Target, a glycosyltransferase from Companilactobacillus: MTKEAYIIFSKIPEPGYVKTRLQPDLSAEESARVQLIMLNKLIRNSKELSKSMTIFFAYQGFDNLITSRFLSGLPSFIHTFPQKQGSLGMKMSSAIQNVQDQGFGHVILTGSDVPQLNSEIIYKANESLNTNNIVLGPTYDGGYYLFGTSIYNVDPYLNTDISWSTSSVLDTTINLIHESNQKLYLMPTMVDVDFKADLNKVKEYVEE

Starting binder, a 65-residue minibinder: MTKEEIKEIFEKGKEVYDEAYKNGDEPEAYKAMVDYLFDELPDDEETDYAMDNFLFDFLKNGGKN

Backbone model:
Amino acid sequence: MTKEAYIIFSKIPEPGYVKTRLQPDLSAEESARVQLIMLNKLIRNSKELSKSMTIFFAYQGFDNLITSRFLSGLPSFIHTFPQKQGSLGMKMSSAIQNVQDQGFGHVILTGSDVPQLNSEIIYKANESLNTNNIVLGPTYDGGYYLFGTSIYNVDPYLNTDISWSTSSVLDTTINLIHESNQKLYLMPTMVDVDFKADLNKVKEYVEE
Amino acid sequence: MTKEEIKEIFEKGKEVYDEAYKNGDEPEAYKAMVDYLFDELPDDEETDYAMDNFLFDFLKNGGKN
């Protein structure tokens, strides 16, 4: 029997600690507000997922008061834990391992900065793990928005010498997976949030 | 629900926060307010946007009225 988990992997949005590709065009407050809106949308959409998956929030907080308040306001079905220190790859791998150590056979991890992300994407990624070892959701800038696994110990693909924040992250990760003879599924490619377009999309969804 | 009705619910939410803070700590008071807002607001995208902006301002201001 396979237990299935979804990890929302995100910083708690605070001015000056949440970066976007267009942060120079926006104030620190505006950037944090947009990130909060996207994170809360993802959290609300996870309610549907919670009917069949266990939902985790792996957070990085900066101000203790803001962190405490944000965590206390989360829906009760969300299980929270802090990210470990280290590189992005170490943080992601340790978050996945923490959940795998609780007996979850399918673990899907995403960030919160892709507004196209919805429960249908998470369900499809989870379904792909019935016949694949790893699932990736690529972004056009050469990274990925989603990493999912049905195999234990993903350090070889995450906690290794990867030049994070470069256009080579996706290709490097794919090569590592293939070199290990693991079966890979690719989700649709998406765009990371461009702040100008994302404000309009967020407002568009609300105004419907 | 009208924007004015939503504003009234936010004001009542602040009252819930203030009352709970008398009897507990700040994170518990914040949770009581959020629970109130979830109970009173419809589950739709328009009110979700309004609530997110309200909560952002509340989180930034440390819960002060």
């Amino acid at each position: 029997m396979t237990k299935e988990a979804y990890i929302i992997f995100s910083k708690i949005p605070e001015p000056g600690y949440v970066k976007t590709r267009l942060q120079p065009d926006l104030s620190a407050e505006e950037s944090a507000r947009v990130q909060l809106i996207m994170l809360n949308k993802l959290i609300r959409n996870s309610k549907e997922l919670s009917k069949s998956m266990t939902i985790f929030f792996a957070y990085q907080g900066f101000d203790n008061l803001i962190t405490s308040r944000f965590l206390s306001g989360l829906p009760s079905f969300i299980h929270t834990f802090p990210q470990k220190q280290g590189s992005l790859g170490m943080k992601m791998s340790s978050a996945i391992q923490n959940v795998q150590d609780q007996g979850f056979g399918h673990v899907i991890l995403t960030g919160s900065d892709v507004p196209q992300l919805n429960s249908e994407i998470i369900y499809k990624a989870n379904e792909s793990l019935n016949t694949n070892n790893i699932v990736l959701g690529p972004t056009y800038d050469g990274g990925y928005y989603l990493f999912g696994t049905s195999i234990y110990n993903v350090d070889p693909y995450l906690n290794t010498d990867i030049s994070w924040s470069t256009s080579s992250v996706l290709d490097t990760t794919i090569n590592l997976i293939h070199e290990s003879n693991q079966k890979l599924y690719l989700m649709p490619t998406m765009v990371d949030v461009d702040f100008k377009a994302d404000l309009n999309k967020v407002k568009e969804y609300v105004e419907e | 629900m009208t924007k004015e009705e939503i504003k009234e619910i936010f004001e009542k939410g602040k009252e819930v926060y203030d009352e709970a803070y008398k009897n507990g700590d700040e994170p518990e008071a914040y949770k009581a307010m959020v629970d109130y807002l979830f109970d009173e607001l419809p589950d739709d995208e328009e009110t979700d946007y309004a609530m997110d902006n309200f909560l952002f301002d509340f989180l930034k201001n440390g819960g002060k009225n």

The site is largely helical. One target helix presents Glu29, Arg33, Arg44 and the nonpolar Ala32, Leu36 and Ile37, while another offers Arg69, Ser72 and Gly73. The binder meets them mainly with its second and third helices.

All structures and effects on binding here are computed, not measured. Each design mutates the reference, the best binder so far.

## Design 1: positions 53 and 59

In helix 3, Asn53 hydrogen-bonds to target Arg33, and Leu59 holds target Arg69 through packing and a backbone hydrogen bond. Does Asn53→Asp + Leu59→Gln leave binding intact?

Prediction: No, it impairs binding.

Asp53 forms a salt bridge with Arg33, and Gln59 contacts target Ile66 and Arg69, but helix 2 loses its packing on target Gly73. A polar side chain may suit position 59 poorly, though either mutation could be responsible.

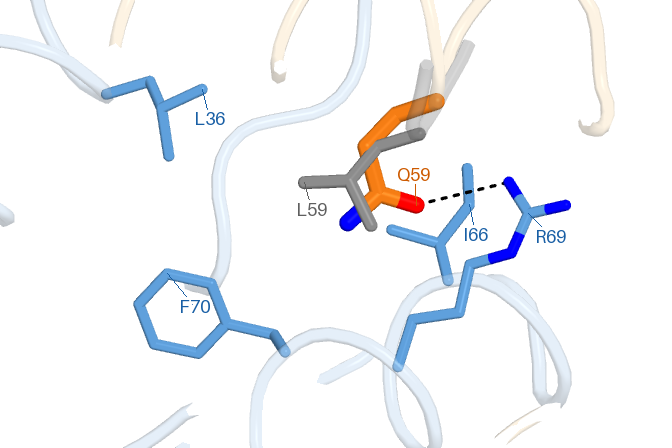
Leu59→Gln near target Leu36, Ile66, Arg69 and Phe70, with the old side chain gray, the new one orange and target residues blue. Here and below, any dashes link polar atoms that lie close in one sampled model; the text counts only contacts that most of the models share.

## Design 2: position 38

Phe38, in helix 2, has no stable contact with the target. Would Phe38→Val hurt how the binder sticks?

Prediction: No, it should help, actually.

Valine makes no lasting contact either, and binder Pro27 loses a backbone hydrogen bond to target Ser72. The contacts don't explain the gain, but Val38 joins the reference.

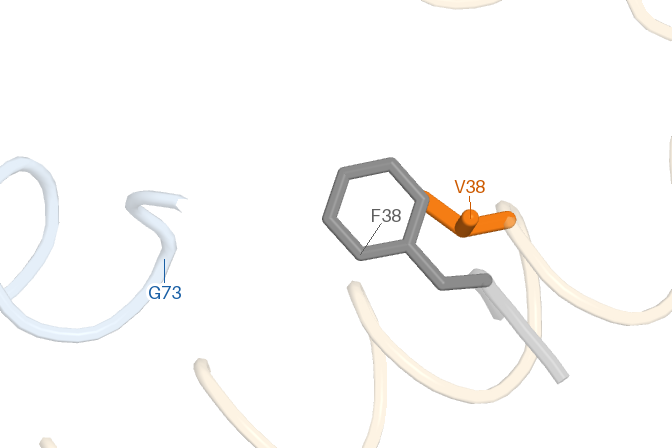
Phe38→Val, with target Gly73.

## Design 3: position 46

Glu46, in helix 3, does not consistently reach the target. Is binding lower or higher after Glu46→Arg?

Prediction: Neither; essentially the same.

Arg46 lies against target Tyr205, and binder Lys3 gains hydrogen bonds to the target backbone. Losses at target Gly73 and Arg69 may offset this, and the reference stands.

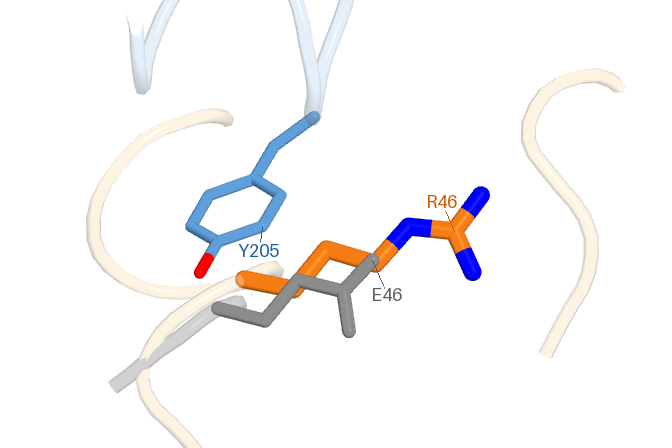
Arg46 replacing glutamate beside target Tyr205.

## Design 4: position 48

Asp48, in helix 3, packs against target Arg44 and forms a salt bridge with it. Consider Asp48→Tyr. Does it raise, lower or preserve binding?

Prediction: Preserves it.

Tyrosine keeps the packing without the charge pair. That bridge seems dispensable, although new contacts elsewhere may compensate. The mutation is not kept.

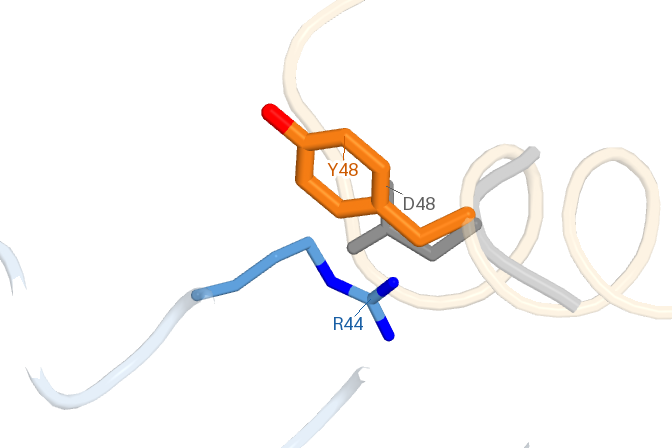
Asp48→Tyr next to target Arg44.

## Design 5: position 36

The binder's Tyr36, in helix 2, makes no regular target contact. Does Tyr36→Phe compromise recognition?

Prediction: No, recognition is unaffected.

Phenylalanine also stays off the target, so the missing hydroxyl probably did little for the interface. The reference keeps tyrosine.

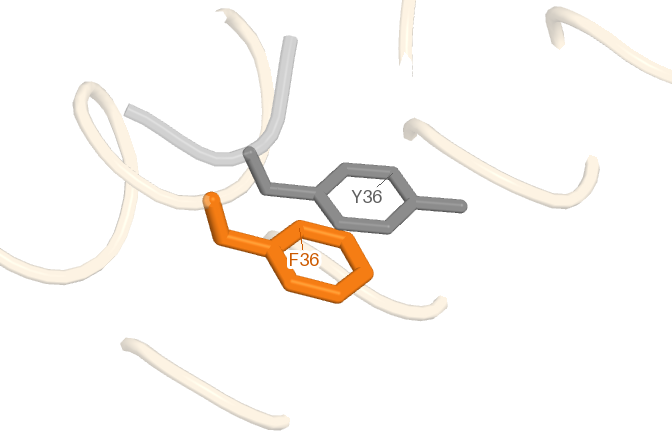
Tyr36→Phe, with no target residue near enough to draw.

## Design 6: positions 56 and 59

In helix 3, Phe56 nestles against target Glu29, Ala32, Arg33 and Leu36, while Leu59 rests on target Arg69 and Phe70. Does binding survive Phe56→Trp + Leu59→Thr intact?

Prediction: No, it is severely impaired.

Trp56 keeps the old neighbors and adds target Pro15. Thr59 touches target Ile66 but gives up both of leucine's partners. Threonine may be too short, though this pair alone cannot apportion the loss.

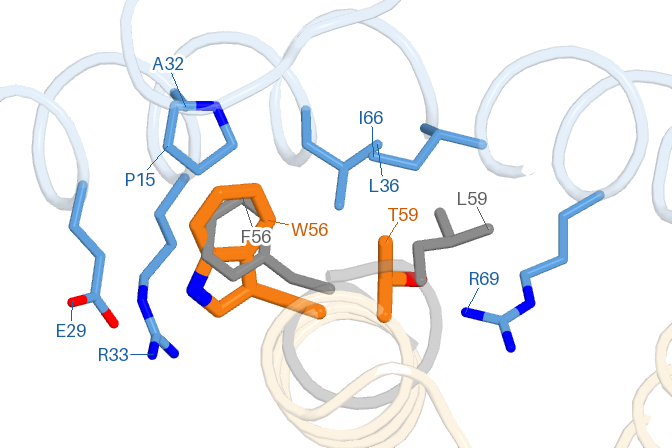
Phe56→Trp + Leu59→Thr among target Pro15, Glu29, Ala32, Arg33, Leu36, Ile66 and Arg69.

## Design 7: positions 31 and 34

On helix 2, Lys31 leans on target Ser72 and Val34 on target Gly73. Would Lys31→Leu + Val34→Leu hurt binding?

Prediction: Yes, badly.

The complex can no longer be modelled reliably, so the new contacts are unknown. Glycine allows a close approach, which a bulkier Leu34 might obstruct, but losing the lysine could matter as much.

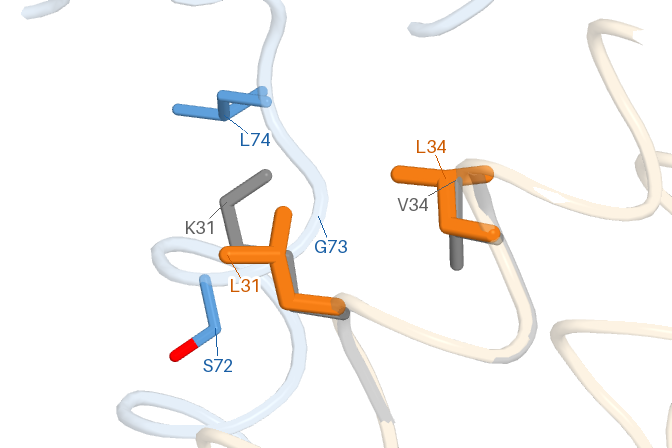
Lys31→Leu + Val34→Leu laid onto the reference pose, with target Ser72, Gly73 and Leu74.

## Design 8: position 45

Glu45, in helix 3, only grazes target Lys201. Is binding lower or higher with Glu45→Asp?

Prediction: Neither; about the same.

The shorter acid has no persistent target contact. So faint a touch was probably worth little, and the reference is unchanged.

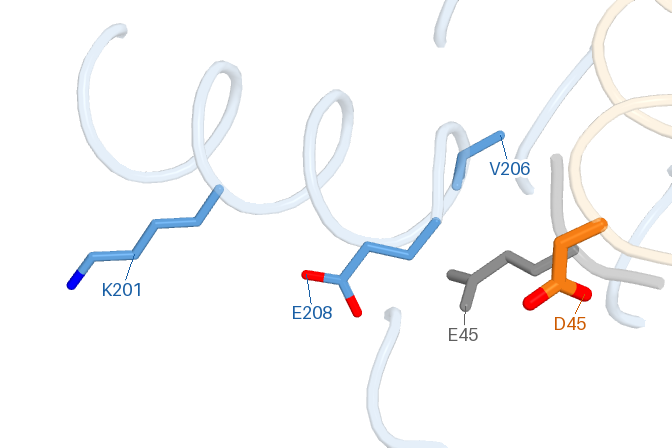
Glu45→Asp near target Lys201, Val206 and Glu208.

## Design 9: position 56

Phe56 sits against target Glu29, Ala32, Arg33 and Leu36. Consider Phe56→Trp alone. Does it raise, lower or preserve binding?

Prediction: Lowers it.

Tryptophan reaches target Pro15 and hydrogen-bonds to Glu29, yet binder Asp57 loses its salt bridge to Arg33. The larger ring may disturb its neighbors. The drop is milder than in design 6, suggesting that Thr59 added to the damage there.

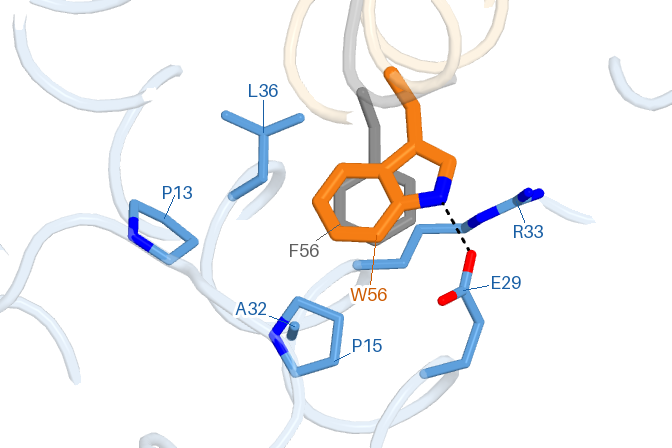
Phe56→Trp among target Pro13, Pro15, Glu29, Ala32, Arg33 and Leu36.

## Design 10: position 26

Glu26, in helix 2, packs on target Arg69 and pairs with its charge. Does Glu26→Asp compromise recognition?

Prediction: No, recognition improves.

Aspartate keeps the salt bridge and also touches target Leu65, while binder Phe58 gains a backbone hydrogen bond to Arg69. The shorter acid may hold that arginine in a better position. Asp26 enters the reference.

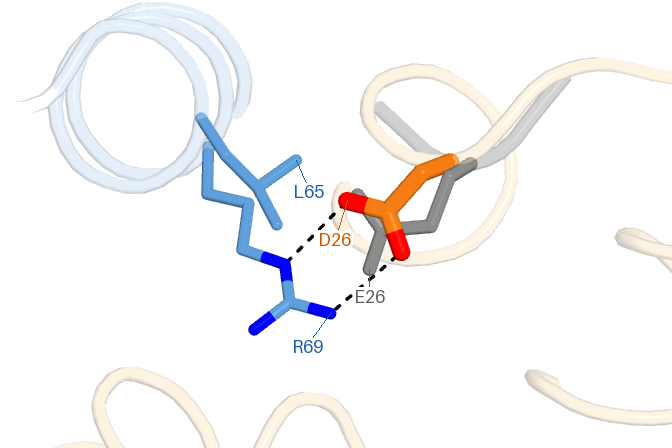
Glu26→Asp beside target Leu65 and Arg69.

## Design 11: position 47

Thr47, in helix 3, has no lasting contact with the target. Does Thr47→Ile leave binding intact?

Prediction: No, it weakens binding sharply.

Isoleucine just brushes target Arg44, and the binder shifts. Its Val34, Tyr49 and Asp52 lose their packing on target Gly73, Ile37 and Asn40, respectively. The small, polar threonine may help seat the helix without touching the target.

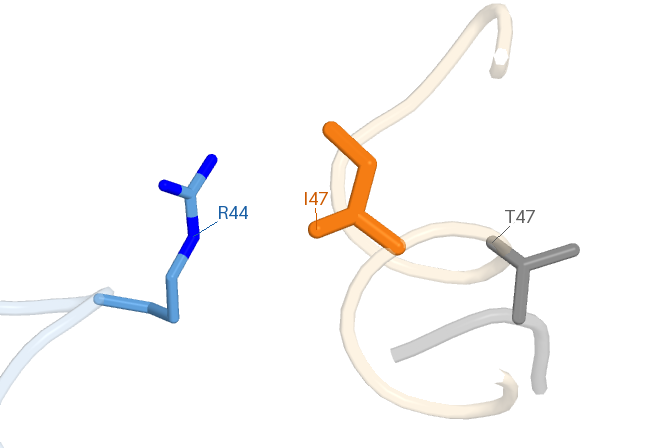
Thr47→Ile near target Arg44, with the old binder laid onto the new pose.

## Design 12: position 46

In the current reference, Glu46 makes a backbone hydrogen bond with target Tyr205. Would Glu46→Ser hurt binding?

Prediction: No, likely no real effect.

Serine retains that bond, which evidently does not need glutamate's side chain. The reference stays as it is.

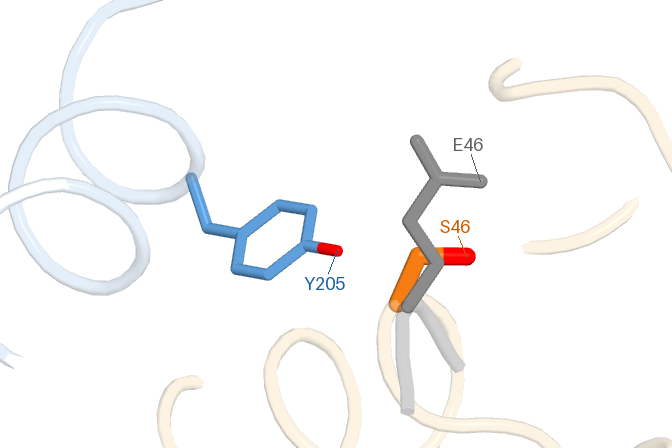
Glu46→Ser beside target Tyr205.

## Design 13: positions 27 and 46

Pro27, in helix 2, rests against target Ser68, and Glu46 has its backbone hydrogen bond with target Tyr205. Is binding lower or higher after Pro27→Ser + Glu46→Arg?

Prediction: Higher.

Ser27 hydrogen-bonds to Ser68 and makes a backbone hydrogen bond with target Ser72, while Arg46 packs on Tyr205. Binder Tyr17 also gains a hydrogen bond to target Arg69. Arg46 was neutral in an earlier reference, which hints that serine's polar fit matters, but Ser27 is untested alone. Both mutations carry forward.

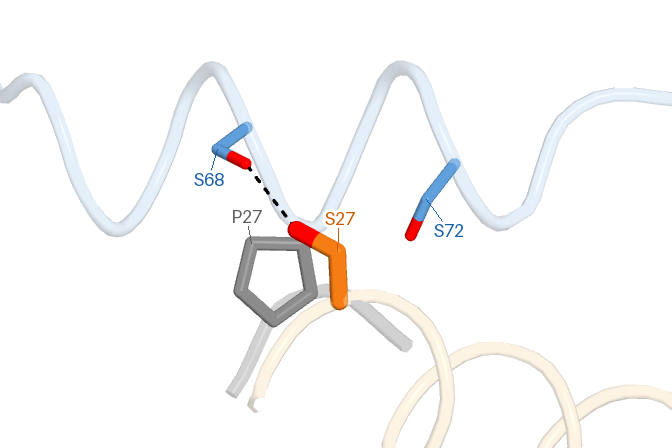
Pro27→Ser with target Ser68 and Ser72.

## Design 14: position 17

Tyr17 now reaches from helix 1 to hydrogen-bond with target Arg69. Consider Tyr17→Gln. Does it raise, lower or preserve binding?

Prediction: Lowers it substantially.

Glutamine makes no steady target contact. Binder Phe58 also lets go of Arg69, and binder Lys60 leaves target Ile66. Tyrosine may organize this whole corner of the interface.

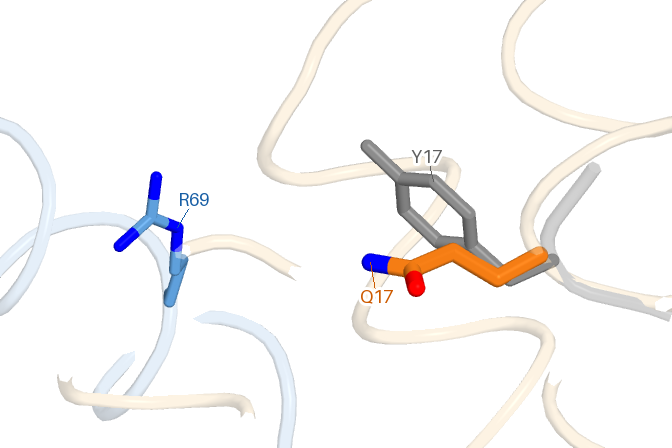
Tyr17→Gln near target Arg69.

## Design 15: position 17

The reference still has Tyr17 bonded to target Arg69. Does Tyr17→His compromise recognition?

Prediction: Yes, though less than glutamine does.

Histidine also misses Arg69, and the same Phe58 and Lys60 contacts disappear. A ring may replace some of tyrosine's bulk, but neither substitute seems to have its reach.

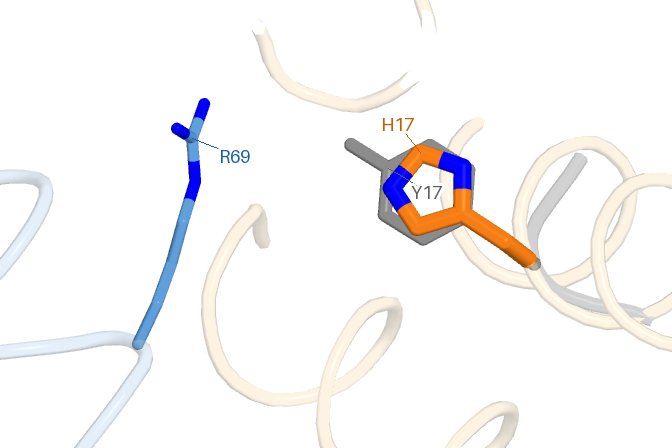
Tyr17→His near target Arg69.

## Design 16: position 56

Phe56 now contacts target Pro15 as well as Glu29, Ala32, Arg33 and Leu36. Does Phe56→Val leave binding intact?

Prediction: No, it impairs binding.

Valine reaches only Arg33 and Leu36, and binder Asp52 loses its hydrogen bond to target Asn40. With both a larger and a smaller residue faring worse, this patch appears sized for phenylalanine.

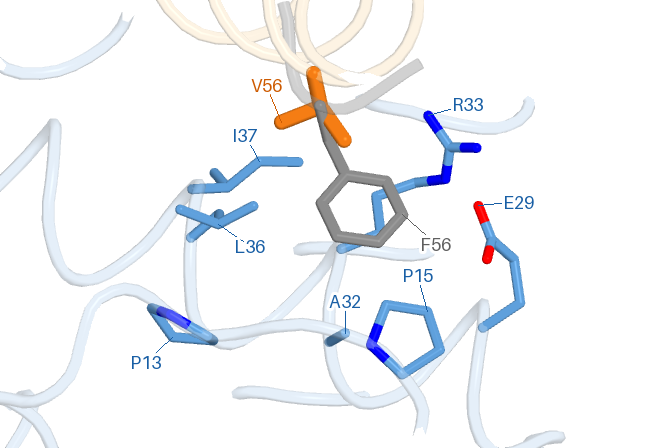
Phe56→Val among target Pro13, Pro15, Glu29, Ala32, Arg33, Leu36 and Ile37.

## What this target wants

The best binder is design 13, carrying Glu26→Asp + Pro27→Ser + Phe38→Val + Glu46→Arg. It has a confidently modelled interface and is predicted to bind far better than the starting sequence.

Final binder: MTKEEIKEIFEKGKEVYDEAYKNGDDSEAYKAMVDYLVDELPDDERTDYAMDNFLFDFLKNGGKN

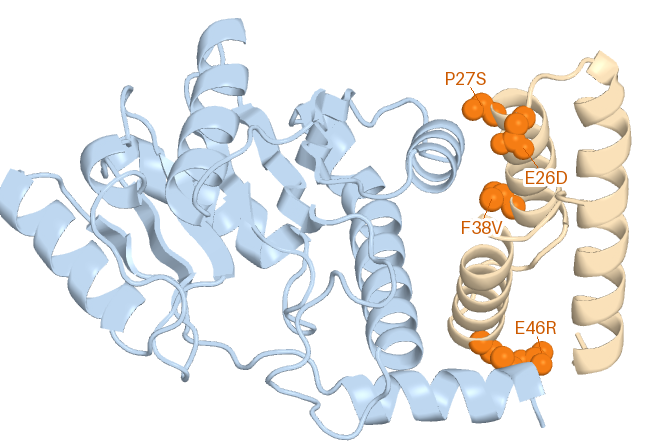
The final complex, target pale blue and binder pale orange, with side chains that differ from the start as orange spheres.

The predictions favor surrounding target Arg69 with a short acid at binder position 26, tyrosine at 17, and leucine at 59 alongside Phe58. They favor phenylalanine at 56 for the patch around target Ala32 and Leu36, and Ser27, tested only with Arg46, facing the target's serines. Binder Asp52 and Asp57 pair with target Arg44 and Arg33, and Tyr49 packs between target Ile37 and Tyr205, though none of the three was varied.

Valine is preferred at binder position 38 for reasons that remain unclear, while 36, 45, 46 and 48 tolerate the substitutions tried. The predictions argue against shortening Tyr17, resizing Phe56, putting isoleucine at 47, or placing leucines at both 31 and 34. Polar replacements for Leu59 also look risky, though each came with a second mutation.